# Mutations at the interface between a minibinder and a globin

The minibinder covered a largely helical surface of its target, a globin, where hydrophobic and aromatic side chains were bordered by charged residues and loops. All structures and effects on binding described here were computed, not measured.

Target sequence: MTEPQTTTLYEAIGGDATVRALTQRFYELMDSLPEAARCRAVHPPDLTGSEEKFYEYLTGWLGGPPIYVQKRGHPMLRRRHFIAGIGPAERDEWLFCFTRALEETVSHPKLREIILEPITRLAHHMQNKE

Starting binder sequence: MSEEEREFQEFMERAWKESNELFSKKMEKGLDDLTDEDVKEIIFMRSLSLFLMYVYFFLFGDDDDDQ

Co-folded model of the target and the binder:
Amino acid sequence: MTEPQTTTLYEAIGGDATVRALTQRFYELMDSLPEAARCRAVHPPDLTGSEEKFYEYLTGWLGGPPIYVQKRGHPMLRRRHFIAGIGPAERDEWLFCFTRALEETVSHPKLREIILEPITRLAHHMQNKE
Amino acid sequence: MSEEEREFQEFMERAWKESNELFSKKMEKGLDDLTDEDVKEIIFMRSLSLFLMYVYFFLFGDDDDDQ
């Protein structure tokens, strides 16, 4: 009864290795797929910074080490994790890349649903109704 | 850092902590034994945590300090 199992979503999907693989694959798809060209165009030419920030936020959000909080360099680090400014086409292409990367890195469908559904709802909420 | 930002950050961190605790508690029975209702509850708390993180960065994100 004292044997810990997976206790966080981060651990359940495989911890740091999985989050690294997910975020790396996500940006590889965005950089290479013609189906994501509009989403790619709104990102900086070098995706390394975006990838590291996304990795840091996902790690914390999933219940892993709060790397972002532990690096609270006033004022340079407290502000943000990614750039907004996404229209409907960029949102859909973003979600396409994320869904595919998630399918490739997290094998259990229930865990994928728990991760994907909140992100999908947020992405649609950010679009505003028109 | 403003007091409004500090108060919101504390609220966001509380929601984050509660979402993790909920998942961990439900996982005591095992992933395959989670009911549909369990999954809905988990998704709700995850969505709340993610939404508060988004609002935090929208309201208090400041490009001046980051370049």
């Amino acid at each position: 009864m004292t044997e810990p199992q997976t206790t966080t979503l981060y651990e359940a999907i495989g911890g740091d290795a999985t989050v690294r693989a997910l975020t790396q694959r996500f940006y590889e798809l965005m950089d290479s797929l013609p189906e994501a060209a509009r989403c790619r165009a709104v990102h900086p030419p070098d995706l390394t910074g975006s990838e590291e920030k996304f990795y840091e936020y996902l790690t914390g959000w999933l219940g892993g080490p709060p790397i972002y909080v532990q690096k609270r360099g006033h004022p340079m680090l407290r502000r943000r994790h990614f750039i907004a400014g996404i229209g409907p086409a960029e949102r859909d292409e973003w979600l396409f890349c994320f869904t595919r990367a998630l399918e490739e890195t997290v094998s259990h469908p229930k865990l994928r649903e728990i991760i994907l559904e909140p992100i999908t709802r947020l992405a649609h909420h950010m679009q505003n109704k028109e | 850092m403003s007091e409004e930002e500090r108060e919101f950050q504390e609220f966001m961190e509380r929601a984050w902590k509660e979402s993790n605790e909920l998942f961990s508690k439900k996982m005591e029975k095992g992933l395959d034994d989670l009911t549909d209702e369990d999954v809905k509850e988990i998704i709700f708390m995850r969505s709340l945590s993610l939404f508060l993180m988004y609002v935090y960065f929208f309201l208090f994100g400041d490009d001046d300090d980051d370049q």

The binder's first helix lay against target T7, L9 and G60, and its connecting loop met target H108 and K110. Its second helix ran across target I114, P118, W61, L122 and Y57, and its acidic tail reached target R78 and R79. Each step mutated the incumbent, the best design up to that point.

## 1. F23Y+L31P

In the first helix, F23 rested against target T7, T8, L9, A12 and L111, while loop residue L31 touched target H108, K110 and L111. The variant scored far below the starting design and could not be placed reliably on the target. A buried hydroxyl or a proline-constrained loop might have been responsible.

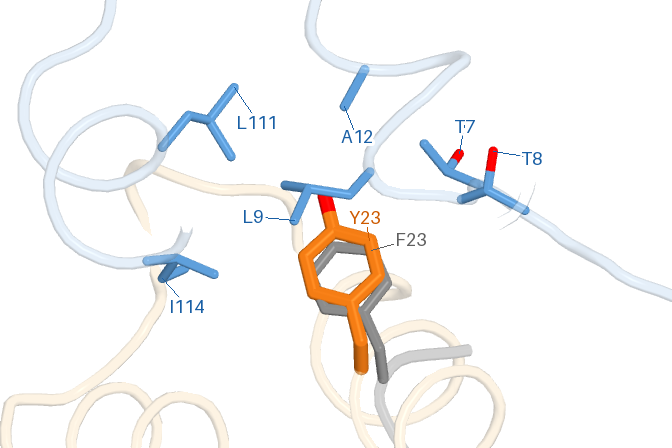
F23Y near target L9, A12 and L111, with the old side chain gray, the new one orange and target residues blue. Each close-up shows one of several predicted models, with close polar atoms joined by dashes; the discussion ignores those that don't recur across predictions.

## 2. L31M+D32E+I42T

The L31 backbone hydrogen-bonded to target K110, neighboring D32 bonded to target H108, and I42 in the second helix touched target I114. The combination was a poorer predicted binder and was discarded. T42 still met I114, but the binder shifted and both loop bonds disappeared, which may have loosened this end of the interface.

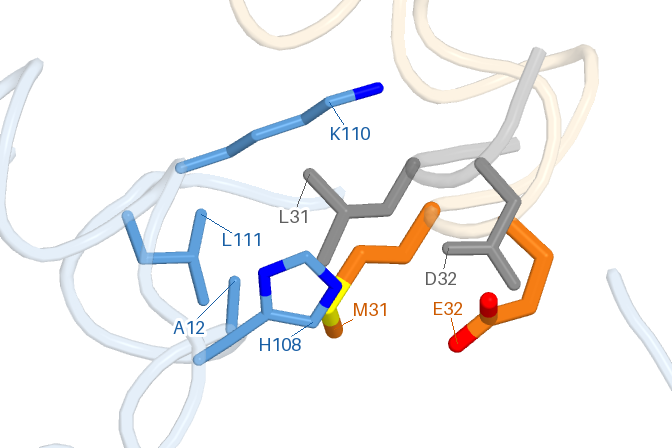
L31M+D32E beside target H108, K110 and L111.

## 3. L31V+I42L+F51M

L31 and I42 again started against target K110 and I114, respectively, and F51 in the second helix leaned on target H125. This variant scored level with the incumbent, which stayed. V31 kept target H108 and L111 but lost K110, L42 kept I114, and M51 had no stable partner. Either the lost contacts mattered little or new ones, including a hydrogen bond from S49 to target W61, compensated.

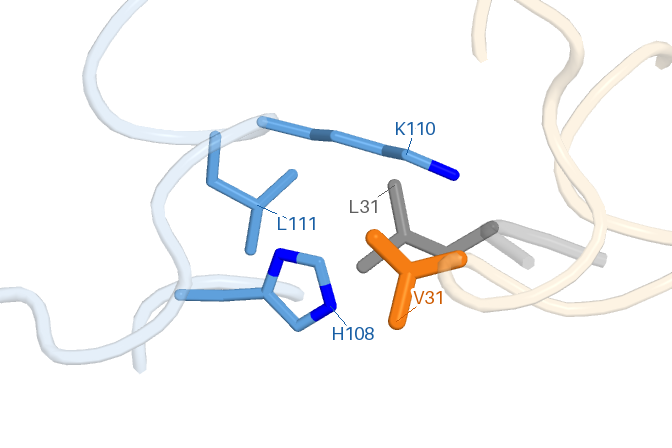
L31V with target H108, K110 and L111.

## 4. V39L+L50F+D62P

In the second helix, V39 grazed target K110, E113 and I114, and L50 sat among target W61, P118, I119 and L122. Tail residue D62 brushed target R79. The mutant scored below the incumbent. L39 gained packing, F50 kept the same neighbors, and P62 skimmed target K53. The binder moved, perhaps to accommodate the larger ring, though the tail's lost charge could also have mattered.

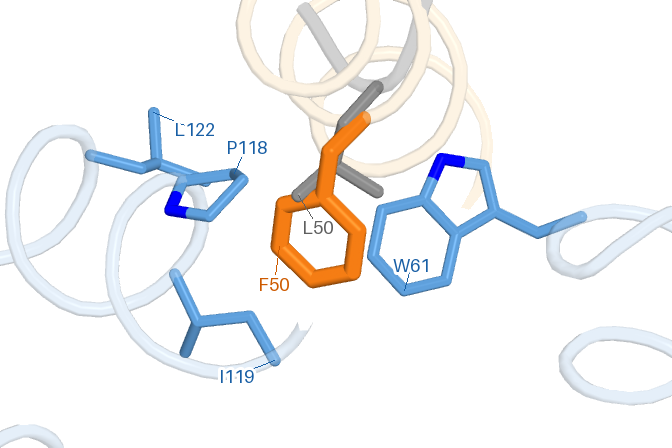
L50F among target W61, P118, I119 and L122.

## 5. D32L+Y54F+D63N

D32 hydrogen-bonded to target H108, Y54 in the second helix touched target L122 and M126, and tail residue D63 formed a salt bridge with target R79. A poorer predicted binder resulted. F54 preserved its packing, whereas the hydrogen bond and salt bridge vanished, making the loss of the two carboxylates a plausible cause.

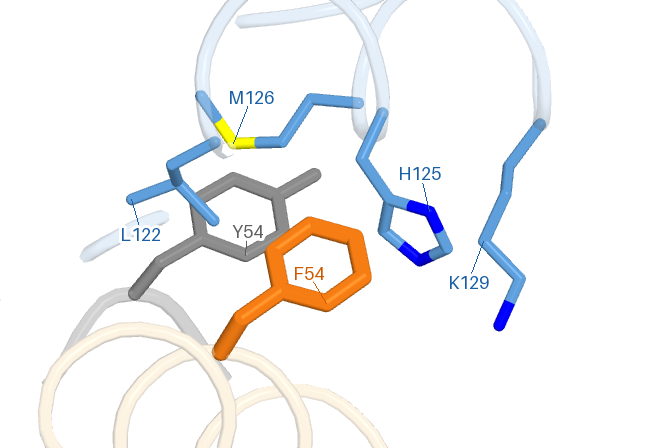
Y54F near target L122, H125 and M126.

## 6. S24Y+M53Y

S24 in the first helix hydrogen-bonded to the backbone of target T7, and M53 in the second lay against target Y57 and W61. The pair scored below the incumbent. Y24 touched T7 without the bond, Y53 lost W61, and the binder shifted. Rigid rings may have fitted less well than small serine and flexible methionine.

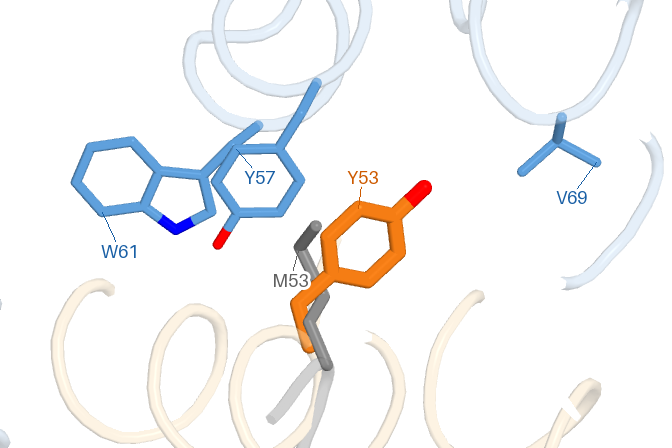
M53Y beside target Y57, W61 and V69.

## 7. W16L+I43M

First-helix W16 covered target G60 and hydrogen-bonded to its backbone, while second-helix I43 contacted target E113, I114, E117 and P118. This design was a poorer predicted binder. M43 retained those partners, but L16 moved to target W61. Leucine lacks the indole NH donor, so the missing bond may have contributed.

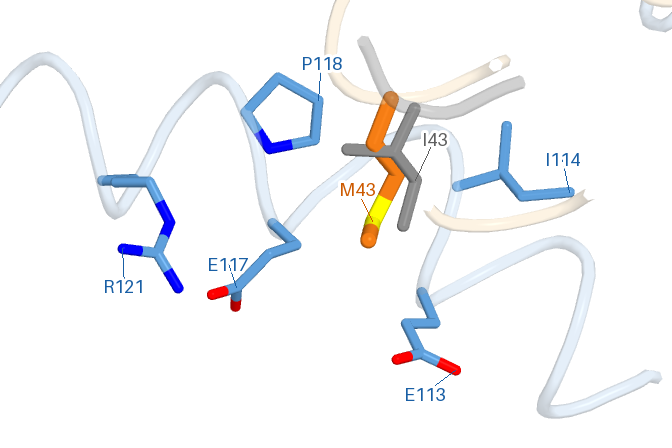
I43M against target E113, I114, E117 and P118.

## 8. S49A+F57K

Along the second helix, S49 lightly touched target W61, and F57 packed against target Y57 and Y68. The variant scored below the incumbent. A49 made no lasting contact, and K57 turned toward target P75 and L77, suggesting a cost for giving up aromatic packing.

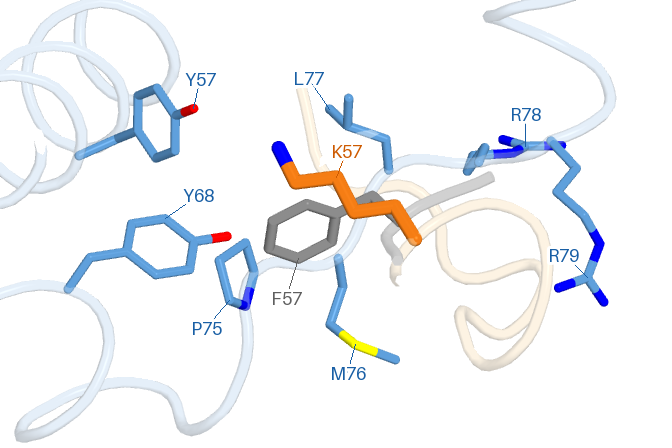
F57K with target Y57, Y68, P75 and L77.

## 9. F23W+Y54D+F57L

F23 occupied the patch around target L9 and L111, Y54 met target L122 and M126, and F57 met target Y57 and Y68. Replacing them gave a far poorer predicted binder, with no dependable placement. Crowding at position 23 or a charge against hydrophobic surface at 54 could explain this, but neither was tested alone.

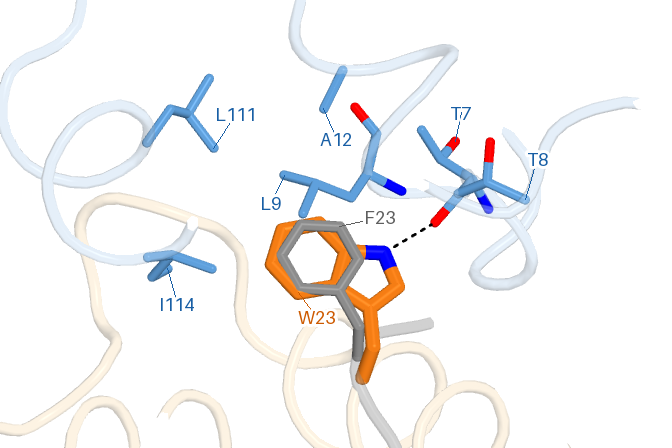
F23W near target L9, A12 and L111.

## 10. S24A

The incumbent was still the starting design, with S24 bonded to the backbone of target T7. The alanine variant scored above it and became the incumbent. A24 only brushed T7, and the D63 salt bridge to target R79 was lost, so the contacts did not explain the gain. Alanine's greater helix propensity may have helped.

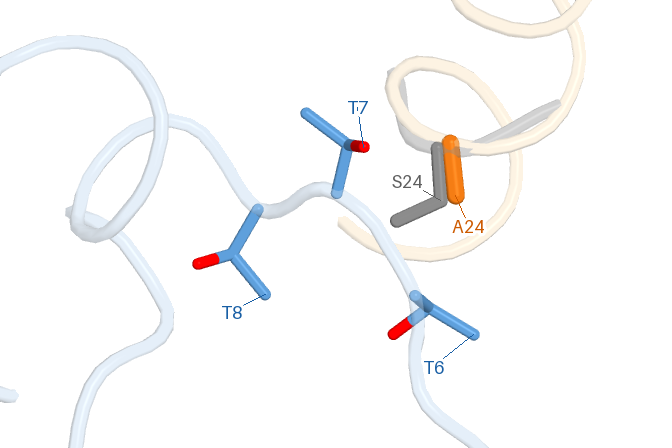
S24A beside target T6, T7 and T8.

## 11. Q9F+F58V+D62G

Q9 in the first helix had no consistent partner, F58 in the second grazed target R79 and R80, and D62 skimmed target R78. The result was a better predicted binder, and all three mutations were carried forward. F9 packed against target V69, V58 met target R79, and G62 formed a backbone-to-backbone hydrogen bond with target L77. Added hydrophobic contact and a more pliable tail were both plausible contributors.

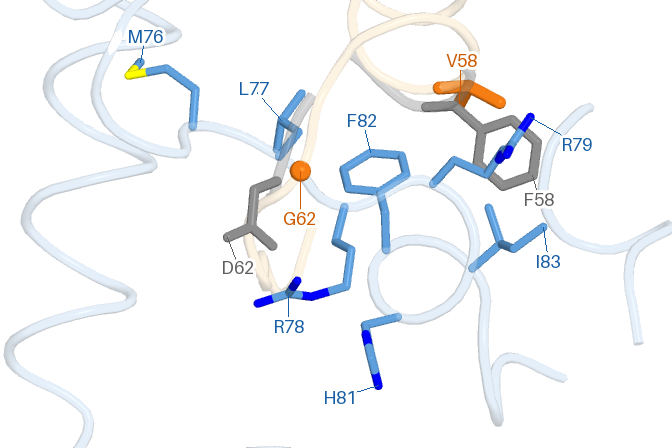
D62G+F58V near target L77, R78 and R79.

## 12. D64E

In the tail, the backbone of D64 hydrogen-bonded to target K53. The mutant scored about the same as the incumbent and was not retained. E64 kept the charge but held no steady contact, suggesting that the bond contributed little.

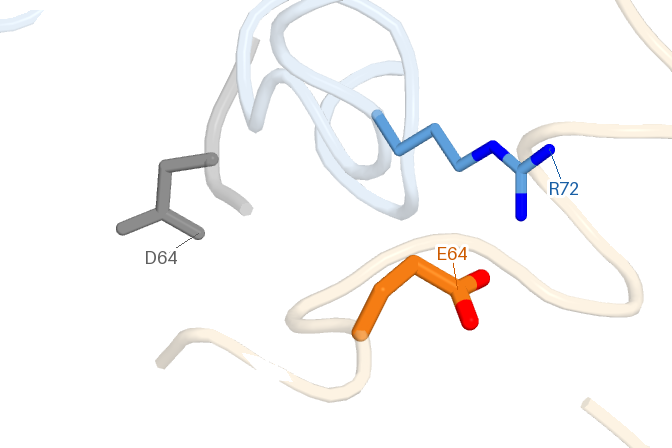
D64E near target R72, with the old binder superimposed on the new pose.

## 13. I43W

I43 nestled against target E113, I114, E117 and P118. With tryptophan there, the design scored far below the incumbent. W43 exchanged E113 for target R121, the binder shifted, and the R46 backbone lost its hydrogen bond to target W61. The indole was probably too bulky to fit between the helices without displacing them.

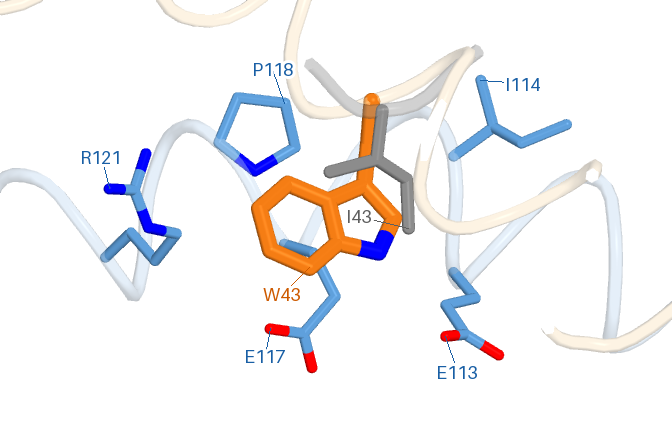
I43W against target E113, I114, E117, P118 and R121.

## 14. D33N+S49A

Loop residue D33 and helical S49 made only glancing contacts, with target K110 and W61 respectively. The double mutant was a poorer predicted binder. Both contacts remained marginal and offered no clear explanation, although neutralizing D33 might have weakened attraction to the lysine.

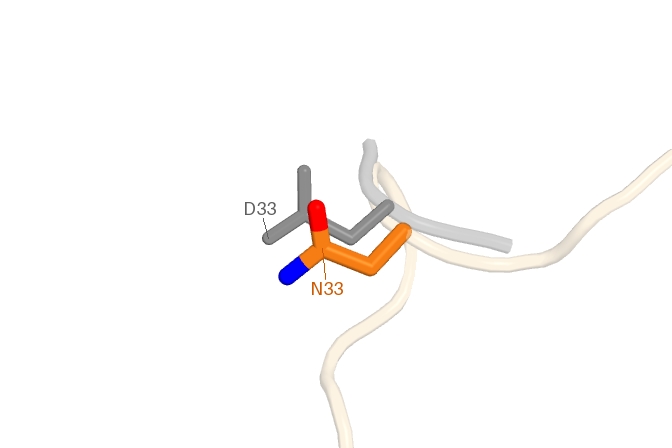
D33N, with no target residue close enough to be drawn.

## 15. R46K+V58E

R46 in the second helix packed against target L9 and W61 and hydrogen-bonded with the latter, while V58 rested on target R79. This pair scored above the incumbent and replaced it. K46 reproduced the arginine's contacts, and E58 lay loosely near target R79 and K129. Attraction to those basic residues or a better fit of the slimmer lysine could have helped, but the effects were not separated.

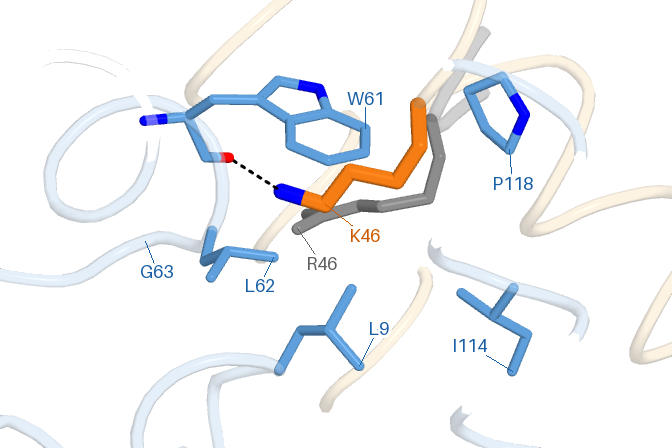
R46K among target L9, W61, I114 and P118.

## 16. N20Y+S47E

N20 in the first helix brushed target T7, L62 and G63, and S47 in the second touched target P118. The variant was a far poorer predicted binder. Y20 packed against target T8 and G63, and E47 gained a salt bridge to target R121. However, W16 lost its contact with G63 and its bond to target G60, and M53 left target W61. The new interactions apparently failed to offset this rearrangement.

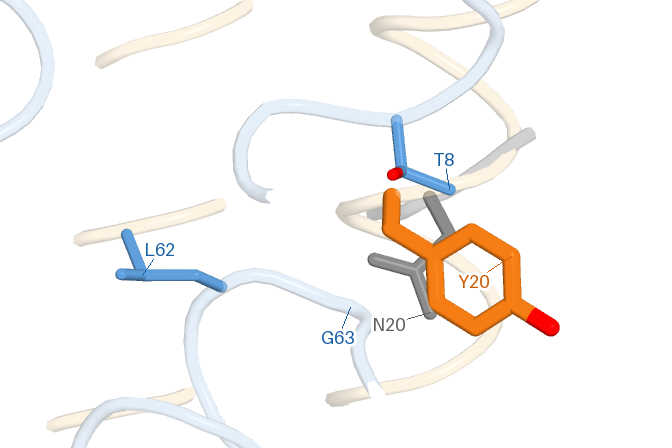
N20Y beside target T8, L62 and G63.

## The final design and the target's preferences

The best design carried Q9F+S24A+R46K+F58E+D62G. It was a far better predicted binder than the starting design, with a confidently modelled interface.

Final binder sequence: MSEEEREFFEFMERAWKESNELFAKKMEKGLDDLTDEDVKEIIFMKSLSLFLMYVYFELFGGDDDDQ

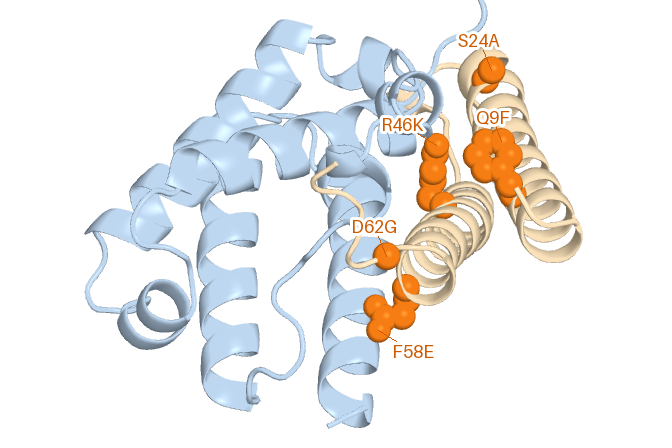
The final complex, with the target pale blue, the binder pale orange and side chains that differ from the start as orange spheres.

The predictions favored a closely fitted hydrophobic core: F23 against target L9 and L111, I43 against target I114 and P118, and L50 and M53 around target W61. Aromatic Y54 and F57 extended it to target L122 and Y68, while W16 and K46 donated hydrogen bonds to the backbones of target G60 and W61. At the edges, the favored design had alanine at 24, phenylalanine at 9, glycine at 62, and acidic residues near target H108, K110 and R79.

The clearest change to avoid was tryptophan at 43. Larger rings at 23, 50 or 53, added bulk at 20 and 47, charges at 54 or 57, and loss of the connecting loop's aspartates were also disfavored, though only as parts of combined mutations.